A binder for this site on a glyoxalase from Spirochaetota faces a problem of mixed chemistry. The surface is mostly helical, with nonpolar side chains lying among acidic and basic ones. Covering the nonpolar groups releases water favorably, but covering a charge is costly unless a polar partner takes the water's place.

Target sequence: MSINARFVHINIVTENVDRLVVFYQKVFGCKKIGSDRDLKGKWFDEATSIPNAHVQGCHLLMPGYDENGPTIEVFSYKTPYTGNNKLINASGFSHIAFIVDNVDLALDEIIAFGGSRLGETVSTEINGIGNIKFVYAKDPDGNIIELQSWKK

Starting binder, a 90-residue minibinder: RRRRSFSDEESEDEEEYLEEAIERLAALLKRYVRELKELKASGDDDEEEEESLRQRIAYLQALIKYLKSNSKNEGTSEYIEEAEEMFLYN

A model of the two together, with the target as the first chain:
């Protein structure tokens, strides 16, 4: 038995919310949902364990779901901490994935909107599931995205 | 530069970002058209690569037209016209 849970979002911290929002809207069809966020105060300092925390941003509904689907939460902090390399084999949250109709075309769109290719496009058979074609890419902030398509 | 002015700054920033994306797509379209011409001229019988290039070209043409219908960008017309001419005469 496990707890009753429903997945709701992954968060991206960025120094340029507007650019990243446009990227996910134009490339993946994510849509702004709910009101813009502007969070600060003692309660938020306590929640984050950051003194004088102040965050602004929004939620983007992921494609392929109704209004109750998961989102990407895109936040910027007034006092950011700049991270290091976003390596695919680094510990922690690694990447998000999208099923797309054509991996090569989706990668072209990612690059056009300021992203980049991480590795080579490959195809392989997954026993009992089908043939997958996939590539790893990066959004404009260097966050890693997996693009995949399936054939049976 | 995170938030300068609420609506006017966002609209101008998005329009500029979209225009840059269209320019990159147009440049990529021109590259794929050149690659297809070179492949056909070489006599290399690689049907899979030729079909892949044709699909990419067709998609980029449609995408650029779609984005331009939602934008005032005219700086990429040259690349689009070249690609369309190639498809019409091939």
């Amino acid at each position: 038995m496990s707890i009753n849970a429903r997945f709701v979002h992954i968060n991206i911290v960025t120094e340029n919310v507007d650019r990243l929002v446009v990227f996910y809207q134009k490339v993946f069809g994510c849509k702004k949902i709910g009101s813009d966020r502007d969070l600060k105060g003692k309660w938020f300092d306590e929640a984050t364990s950051i003194p004088n925390a102040h965050v602004q941003g929004c939620h983007l509904l992921m494609p392929g779901y109704d209004e109750n689907g998961p989102t990407i939460e895109v936040f910027s902090y007034k006092t950011p901490y700049t991270g290091n390399n976003k390596l695919i084999n680094a510990s922690g949250f690694s990447h998000i994935a999208f099923i797309v109709d054509n991996v090569d075309l989706a990668l072209d769109e990612i690059i056009a909107f300021g992203g980049s290719r991480l590795g080579e496009t490959v195809s392989t058979e997954i026993n009992g599931i089908g043939n997958i074609k996939f590539v790893y890419a990066k959004d404009p902030d260097g966050n890693i995205i997996e693009l995949q398509s399936w054939k049976k | 530069r995170r938030r300068r002015s609420f609506s006017d700054e966002e609209s101008e920033d998005e329009e500029e970002y979209l225009e840059e994306a269209i320019e990159r797509l147009a440049a990529l379209l021109k590259r794929y058209v050149r690659e297809l011409k070179e492949l056909k001229a070489s006599g290399d019988d690689d049907e899979e690569e030729e079909e892949s290039l044709r699909q990419r070209i067709a998609y980029l043409q449609a995408l650029i037209k779609y984005l331009k219908s939602n934008s005032k960008n005219e700086g990429t017309s040259e690349y689009i016209e070249e690609a369309e001419e190639m498809f019409l005469y091939n």

The binder meets the site with its first two helices. Every structure and binding outcome here is computed, and none has been measured. All mutations are in the binder, and each mutant is built on and compared with the template, the best design up to that point.

## Mutant 1: A58E, Y59H, I80Y

Tyr59, in helix 2, rests on target Leu105 and hydrogen-bonds to target Glu109, while Ala58 and Ile80 have no stable contact with the target. With these mutations, predicted binding improves, and the mutant becomes the template. His59 preserves both interactions with a smaller ring, and Glu58 and Tyr80 stay off the target. The contacts do not explain the gain.

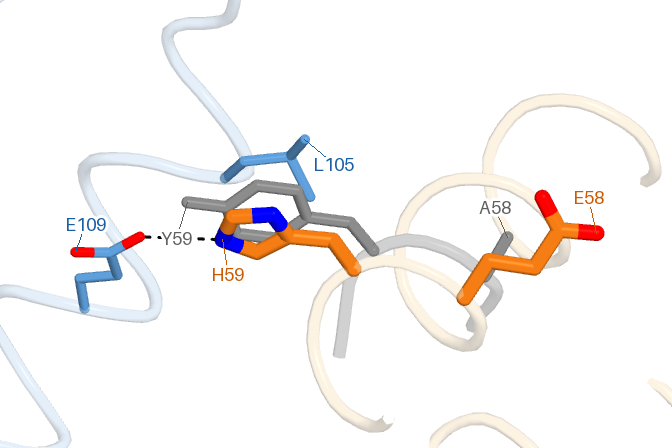
Y59H and A58E with target Leu105 and Glu109; close-ups show old side chains in gray, new ones in orange and target residues in blue. Only one of the repeated predictions is pictured each time, with dashes for its possible hydrogen bonds; the text goes by what most predictions agree on, which may be fewer bonds.

## Mutant 2: R4Y, A21G, L28R, L67F

Ala21 in helix 1 and Leu67 in helix 2 both touch target Phe113. Leu28 lies against target Asp108, and Arg4 is in a loop outside the interface. For predicted binding, the set is detrimental. No reliable bound arrangement emerges. Glycine may loosen the helix, or the larger side chains may crowd the site.

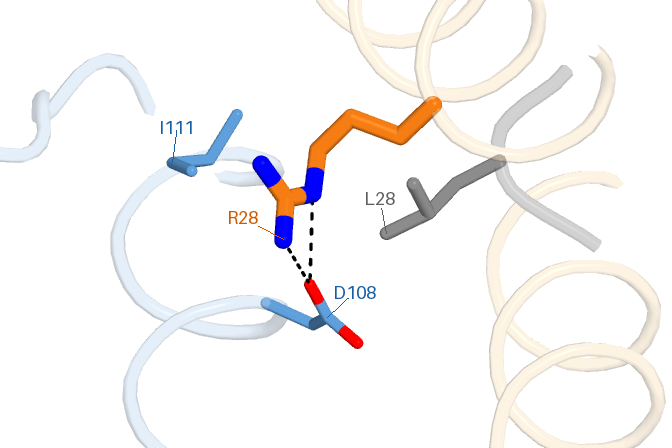
L28R with target Asp108 and Ile111.

## Mutant 3: S7D, L29A, D44S, N70E

None of the original residues makes lasting contact with the target. With these mutations, the binder is predicted to grip better, and all are carried forward. Glu70, in helix 2, forms a salt bridge with target Lys26, while the other new residues remain outside the interface. The charge pair is a plausible cause, though it is not tested alone.

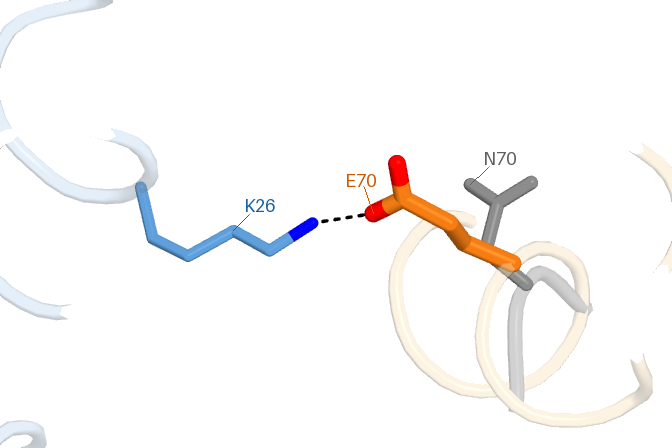
N70E with target Lys26.

## Mutant 4: L25F

Leu25, in helix 1, sits against target Ala112. The L25F variant, modelled with the target, appears a much weaker binder and finds no well-defined placement. Alanine's short side chain lets the helices approach closely, probably leaving too little room for a rigid aromatic ring.

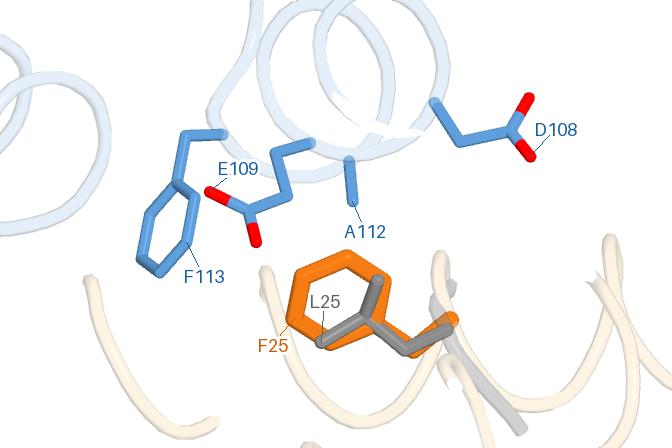
L25F with target Asp108, Glu109, Ala112 and Phe113.

## Mutant 5: R24G

Arg24, in helix 1, lies on target Ala112 and hydrogen-bonds to its backbone. With R24G, predicted binding suffers badly, and the binder's position becomes uncertain. Arginine is well suited to reaching an exposed backbone carbonyl near a helix end. Glycine removes that reach and favors helix poorly, and both effects may contribute.

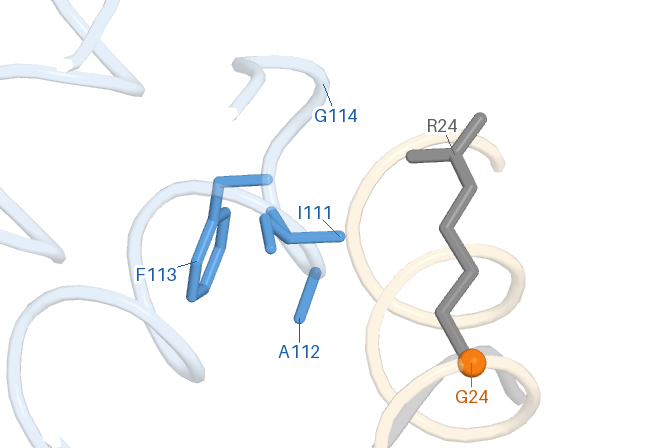
R24G with target Ile111, Ala112, Phe113 and Gly114.

## Mutant 6: Y17M, R56P, H59Q

Tyr17, in helix 1, covers target Arg19, Val22 and Phe113 and hydrogen-bonds to the Phe113 backbone. In helix 2, Arg56 touches target Leu105 and pairs with Asp104, while His59 engages target Leu105 and Glu109. The combination is strongly detrimental to predicted binding. No convincing complex forms. Proline may disrupt helix 2, but the loss of the rings at 17 and 59 could matter as much.

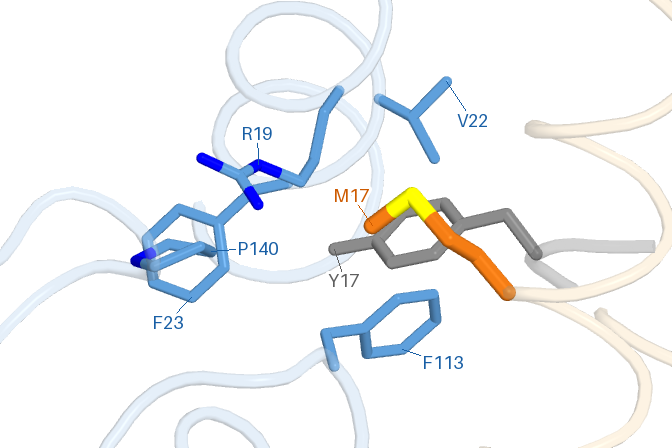
Y17M with target Arg19, Val22, Phe23, Phe113 and Pro140.

## Mutant 7: H59N

His59 combines nonpolar contact with target Leu105 and a hydrogen bond to target Glu109. With H59N, the binder is expected to grip much worse. Its placement is unresolved. Asparagine can also donate hydrogen bonds, so polarity alone seems insufficient, and the position probably needs enough surface to cover Leu105.

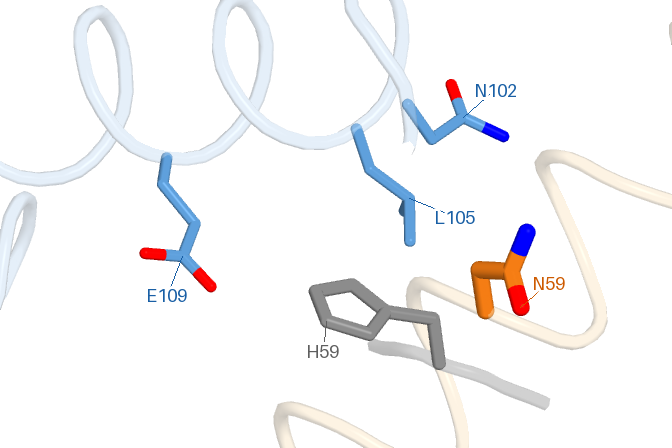
H59N with target Asn102, Leu105 and Glu109.

## Mutant 8: L18N, R24Y, Y32T, L63N

In this template, Leu18 touches target Lys26 and Leu63 touches target Glu109. Arg24 bonds to the backbone of target Ala112, and Tyr32 to target Asp108. The modelled variant appears a far weaker binder, with no dependable pose. It gives up nonpolar surface and alters hydrogen-bond donors at once, so the cause cannot be singled out.

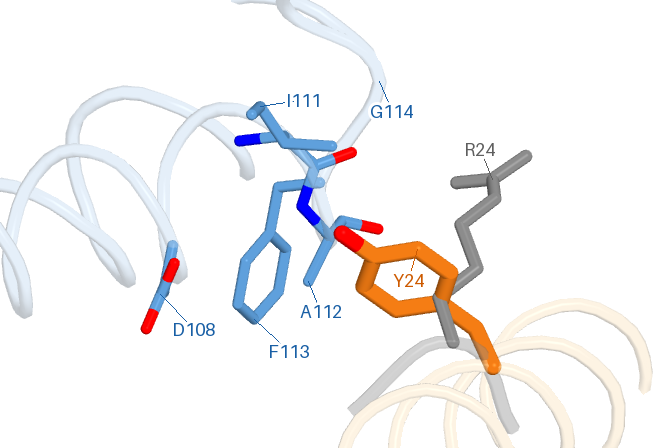
R24Y, with the variant laid onto the earlier design's pose, beside target Asp108, Ile111, Ala112, Phe113 and Gly114.

## Mutant 9: A21V, R56H, E70T

Ala21 touches target Phe113, while Arg56 and Glu70 form salt bridges with target Asp104 and Lys26, respectively. With these mutations, predicted binding suffers. The binder shifts, and Val21 reaches target Ala112 as well as Phe113. His56 keeps only target Leu105, and Thr70 loses contact. The lost charge pairs may outweigh the added packing, although valine could itself displace the helix.

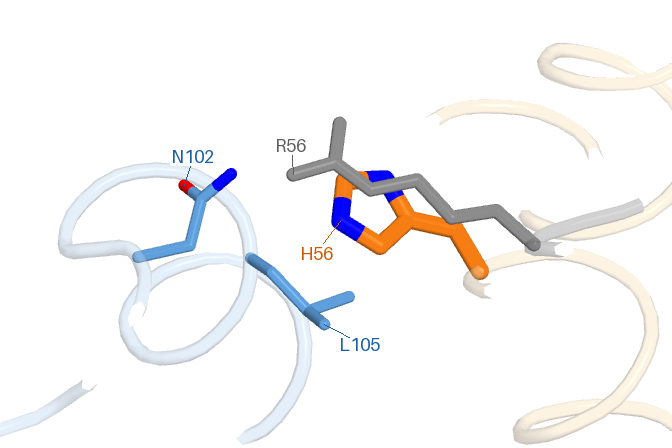
R56H, with the old binder laid onto the new pose, beside target Asn102 and Leu105.

## Mutant 10: Y17F, L28H, R56S

Tyr17 bonds to the backbone of target Phe113, Leu28 leans on target Asp108, and Arg56 pairs with target Asp104. For predicted binding, this set is highly detrimental. The complex is poorly defined. Phenylalanine keeps the ring but lacks the hydroxyl, and serine cannot form a salt bridge. Either loss, or the more polar residue at 28, could be responsible.

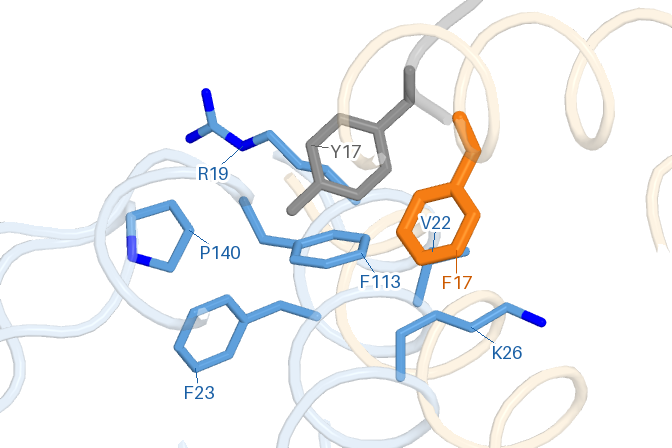
Y17F, with the variant laid onto the earlier design's pose, beside target Arg19, Val22, Phe23, Lys26, Phe113 and Pro140.

## Mutant 11: L67V

Leu67 nestles against target Lys26 and Phe113. With L67V, the binder is predicted to grip worse. Val67 only grazes Phe113 and no longer meets Lys26. Valine is still nonpolar but is a carbon shorter, which suggests that reach matters here.

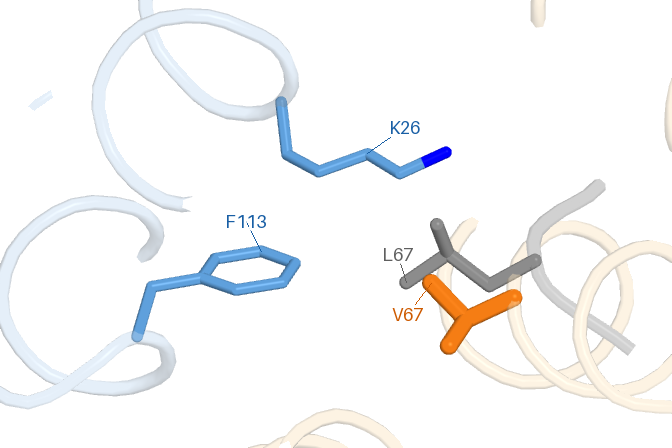
L67V with target Lys26 and Phe113.

## Mutant 12: Y17W, A21G, R24K, L67V

Tyr17, Ala21 and Leu67 surround target Phe113, and Arg24 bonds to the backbone of neighboring Ala112. Modelled with the target, this variant seems a much weaker binder. It has no settled position. L67V is unfavorable alone, and the larger loss here suggests that reshaping helix 1 adds to the cost.

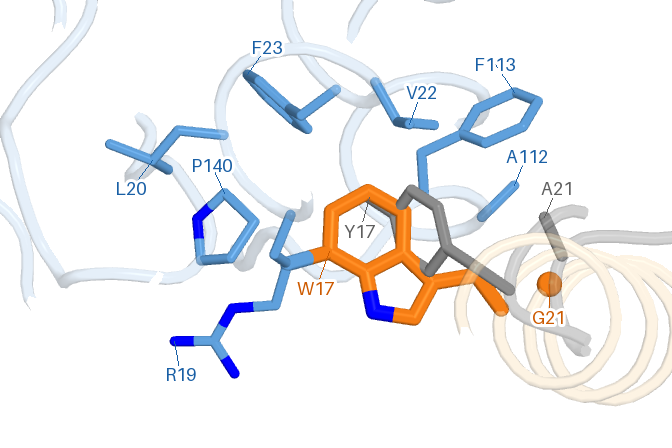
Y17W and A21G with target Arg19, Leu20, Val22, Phe23, Ala112, Phe113 and Pro140.

## Mutant 13: E14V, L18W, H59L

Glu14 touches target Val22, Leu18 touches target Lys26, and His59 engages target Leu105 and Glu109. Predicted binding is essentially unaffected by these mutations, and the template stays.

Val14 and Trp18 keep the same partners, while Leu59 retains Leu105 without the hydrogen bond. The binder shifts: Ala21 gains target Ala112, Leu60 replaces Arg56 against target Leu105, and Arg56 pairs with target Asp108 as Tyr32 loses its hydrogen bond there. These exchanges may cancel. In this setting, at least, position 59 can do without a donor while it covers Leu105.

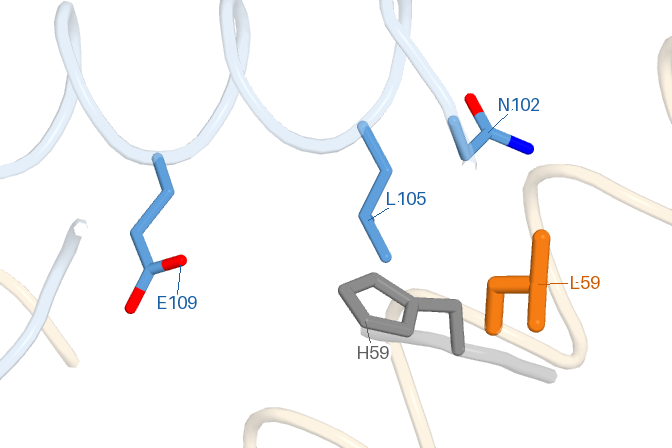
H59L with target Asn102, Leu105 and Glu109.

## Mutant 14: R24N, Q55Y, L60N, L67T

Arg24 holds the backbone of target Ala112, and Leu67 meets target Lys26 and Phe113. In helix 2, Gln55 brushes target Asn102 and Leu105, while Leu60 has no persistent target contact. The set is severely detrimental to predicted binding. No trustworthy pose results. Shortening residues 24 and 67 is a likely cause, consistent with the single mutations at both.

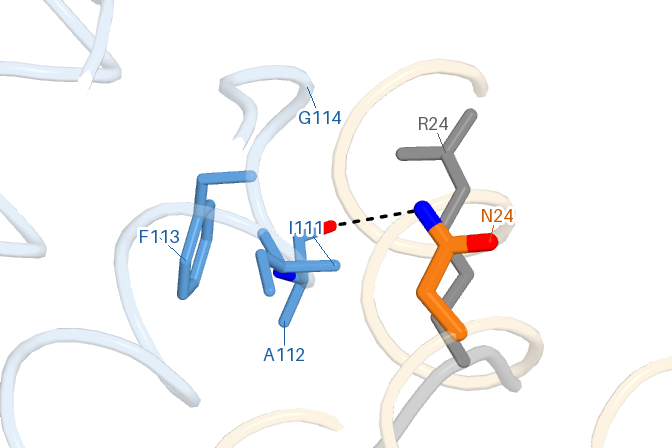
R24N with target Ile111, Ala112, Phe113 and Gly114.

## Mutant 15: L67K

Leu67 offers a nonpolar surface to target Phe113 and Lys26. With L67K, the binder is expected to grip far worse. The model cannot place it reliably. Lysine has length, but it lacks leucine's branched tip and would bring a positive charge near Lys26, so poor packing and repulsion may act together.

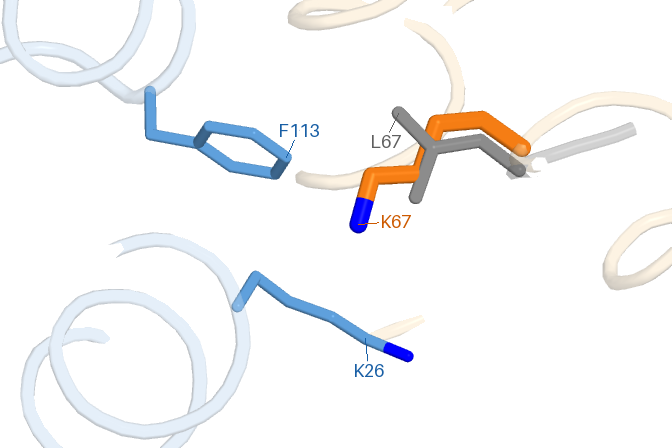
L67K with target Lys26 and Phe113.

## Mutant 16: Y17W, L18Y, R24G, Q55Y

Tyr17 and Arg24 bond to the target backbone at Phe113 and Ala112. Leu18 touches target Lys26, and Gln55 skims target Asn102 and Leu105. The modelled variant seems a far weaker binder and lacks a clear pose. R24G does comparable damage alone, so little can be inferred about the aromatic replacements, except that they do not rescue it.

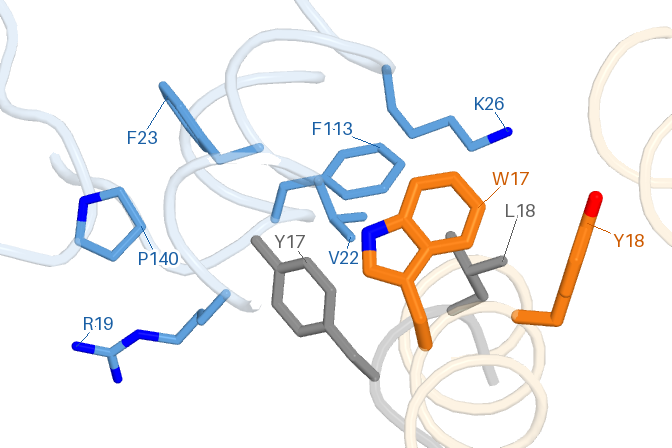
Y17W and L18Y, with the variant laid onto the earlier design's pose, beside target Arg19, Val22, Phe23, Lys26, Phe113 and Pro140.

## Mutant 17: L25S

Leu25 faces the methyl group of target Ala112. With L25S, predicted binding improves greatly, and this mutant becomes the template.

Ser25 hardly contacts Ala112, but other binder residues find new partners. Arg24 reaches target Gly114, Leu28 reaches target Ile111, and Arg56 pairs with target Asp108, although Leu63 leaves target Glu109. Leucine may have been propping the surfaces apart. This reading also fits L25F: the less bulk at this position, the better the surrounding residues seem to settle.

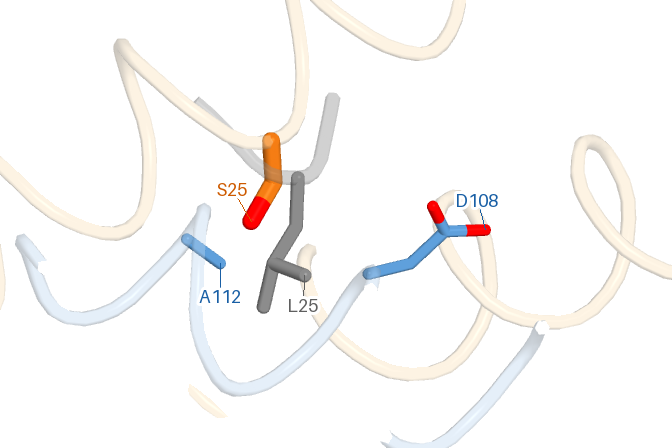
L25S with target Asp108 and Ala112.

## Mutant 18: L18T, S25F, Y32H

Leu18 now lightly touches target Val22, Lys26 and Phe113. Ser25 grazes target Ala112, and Tyr32 hydrogen-bonds to target Asp108. For predicted binding, the combination is strongly detrimental. No reliable complex is found. Phe25 probably crowds the interface as before, though the shorter residues at 18 and 32 may contribute.

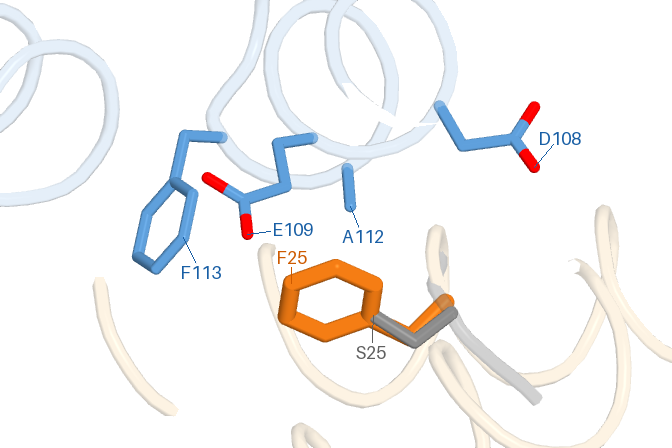
S25F with target Asp108, Glu109, Ala112 and Phe113.

## What the target asks of a binder

The best design is mutant 17, which carries S7D, L25S, L29A, D44S, A58E, Y59H, N70E and I80Y. It has a confidently modelled interface and is predicted to bind far better than the starting design.

Final sequence: RRRRSFDDEESEDEEEYLEEAIERSAALAKRYVRELKELKASGSDDEEEEESLRQRIEHLQALIKYLKSESKNEGTSEYYEEAEEMFLYN

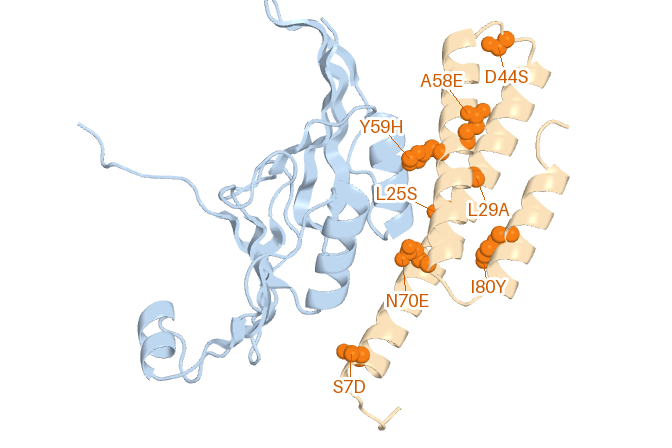
The whole final complex, with the target in pale blue, the binder in pale orange and side chains that differ from the start as orange spheres.

The predictions favor a close nonpolar fit around target Phe113, supplied by binder Tyr17, Ala21, Leu63 and Leu67, with leucine preferred to valine or lysine at 67. Opposite target Ala112, they favor a small residue at 25 and a long hydrogen-bond donor, arginine, at 24. Tyr17 also bonds to the target backbone, although it is never changed alone.

Along the acidic stretch of the same target helix, the favored design places Leu28 against target Asp108 and Ile111, with Tyr32 and Arg56 as polar partners for Asp108. Position 59 appears to need enough bulk to cover target Leu105, and histidine also bonds to target Glu109. The salt bridge from Glu70 to target Lys26 is absent from the final interface, so its value is less certain. Like charges remain close between binder Glu10 and target Asp18, and between binder Arg56 and target Arg117, at an untested cost.

The predictions argue most clearly against bulk at 25, glycine at 24, asparagine at 59, and a shorter or positively charged side chain at 67.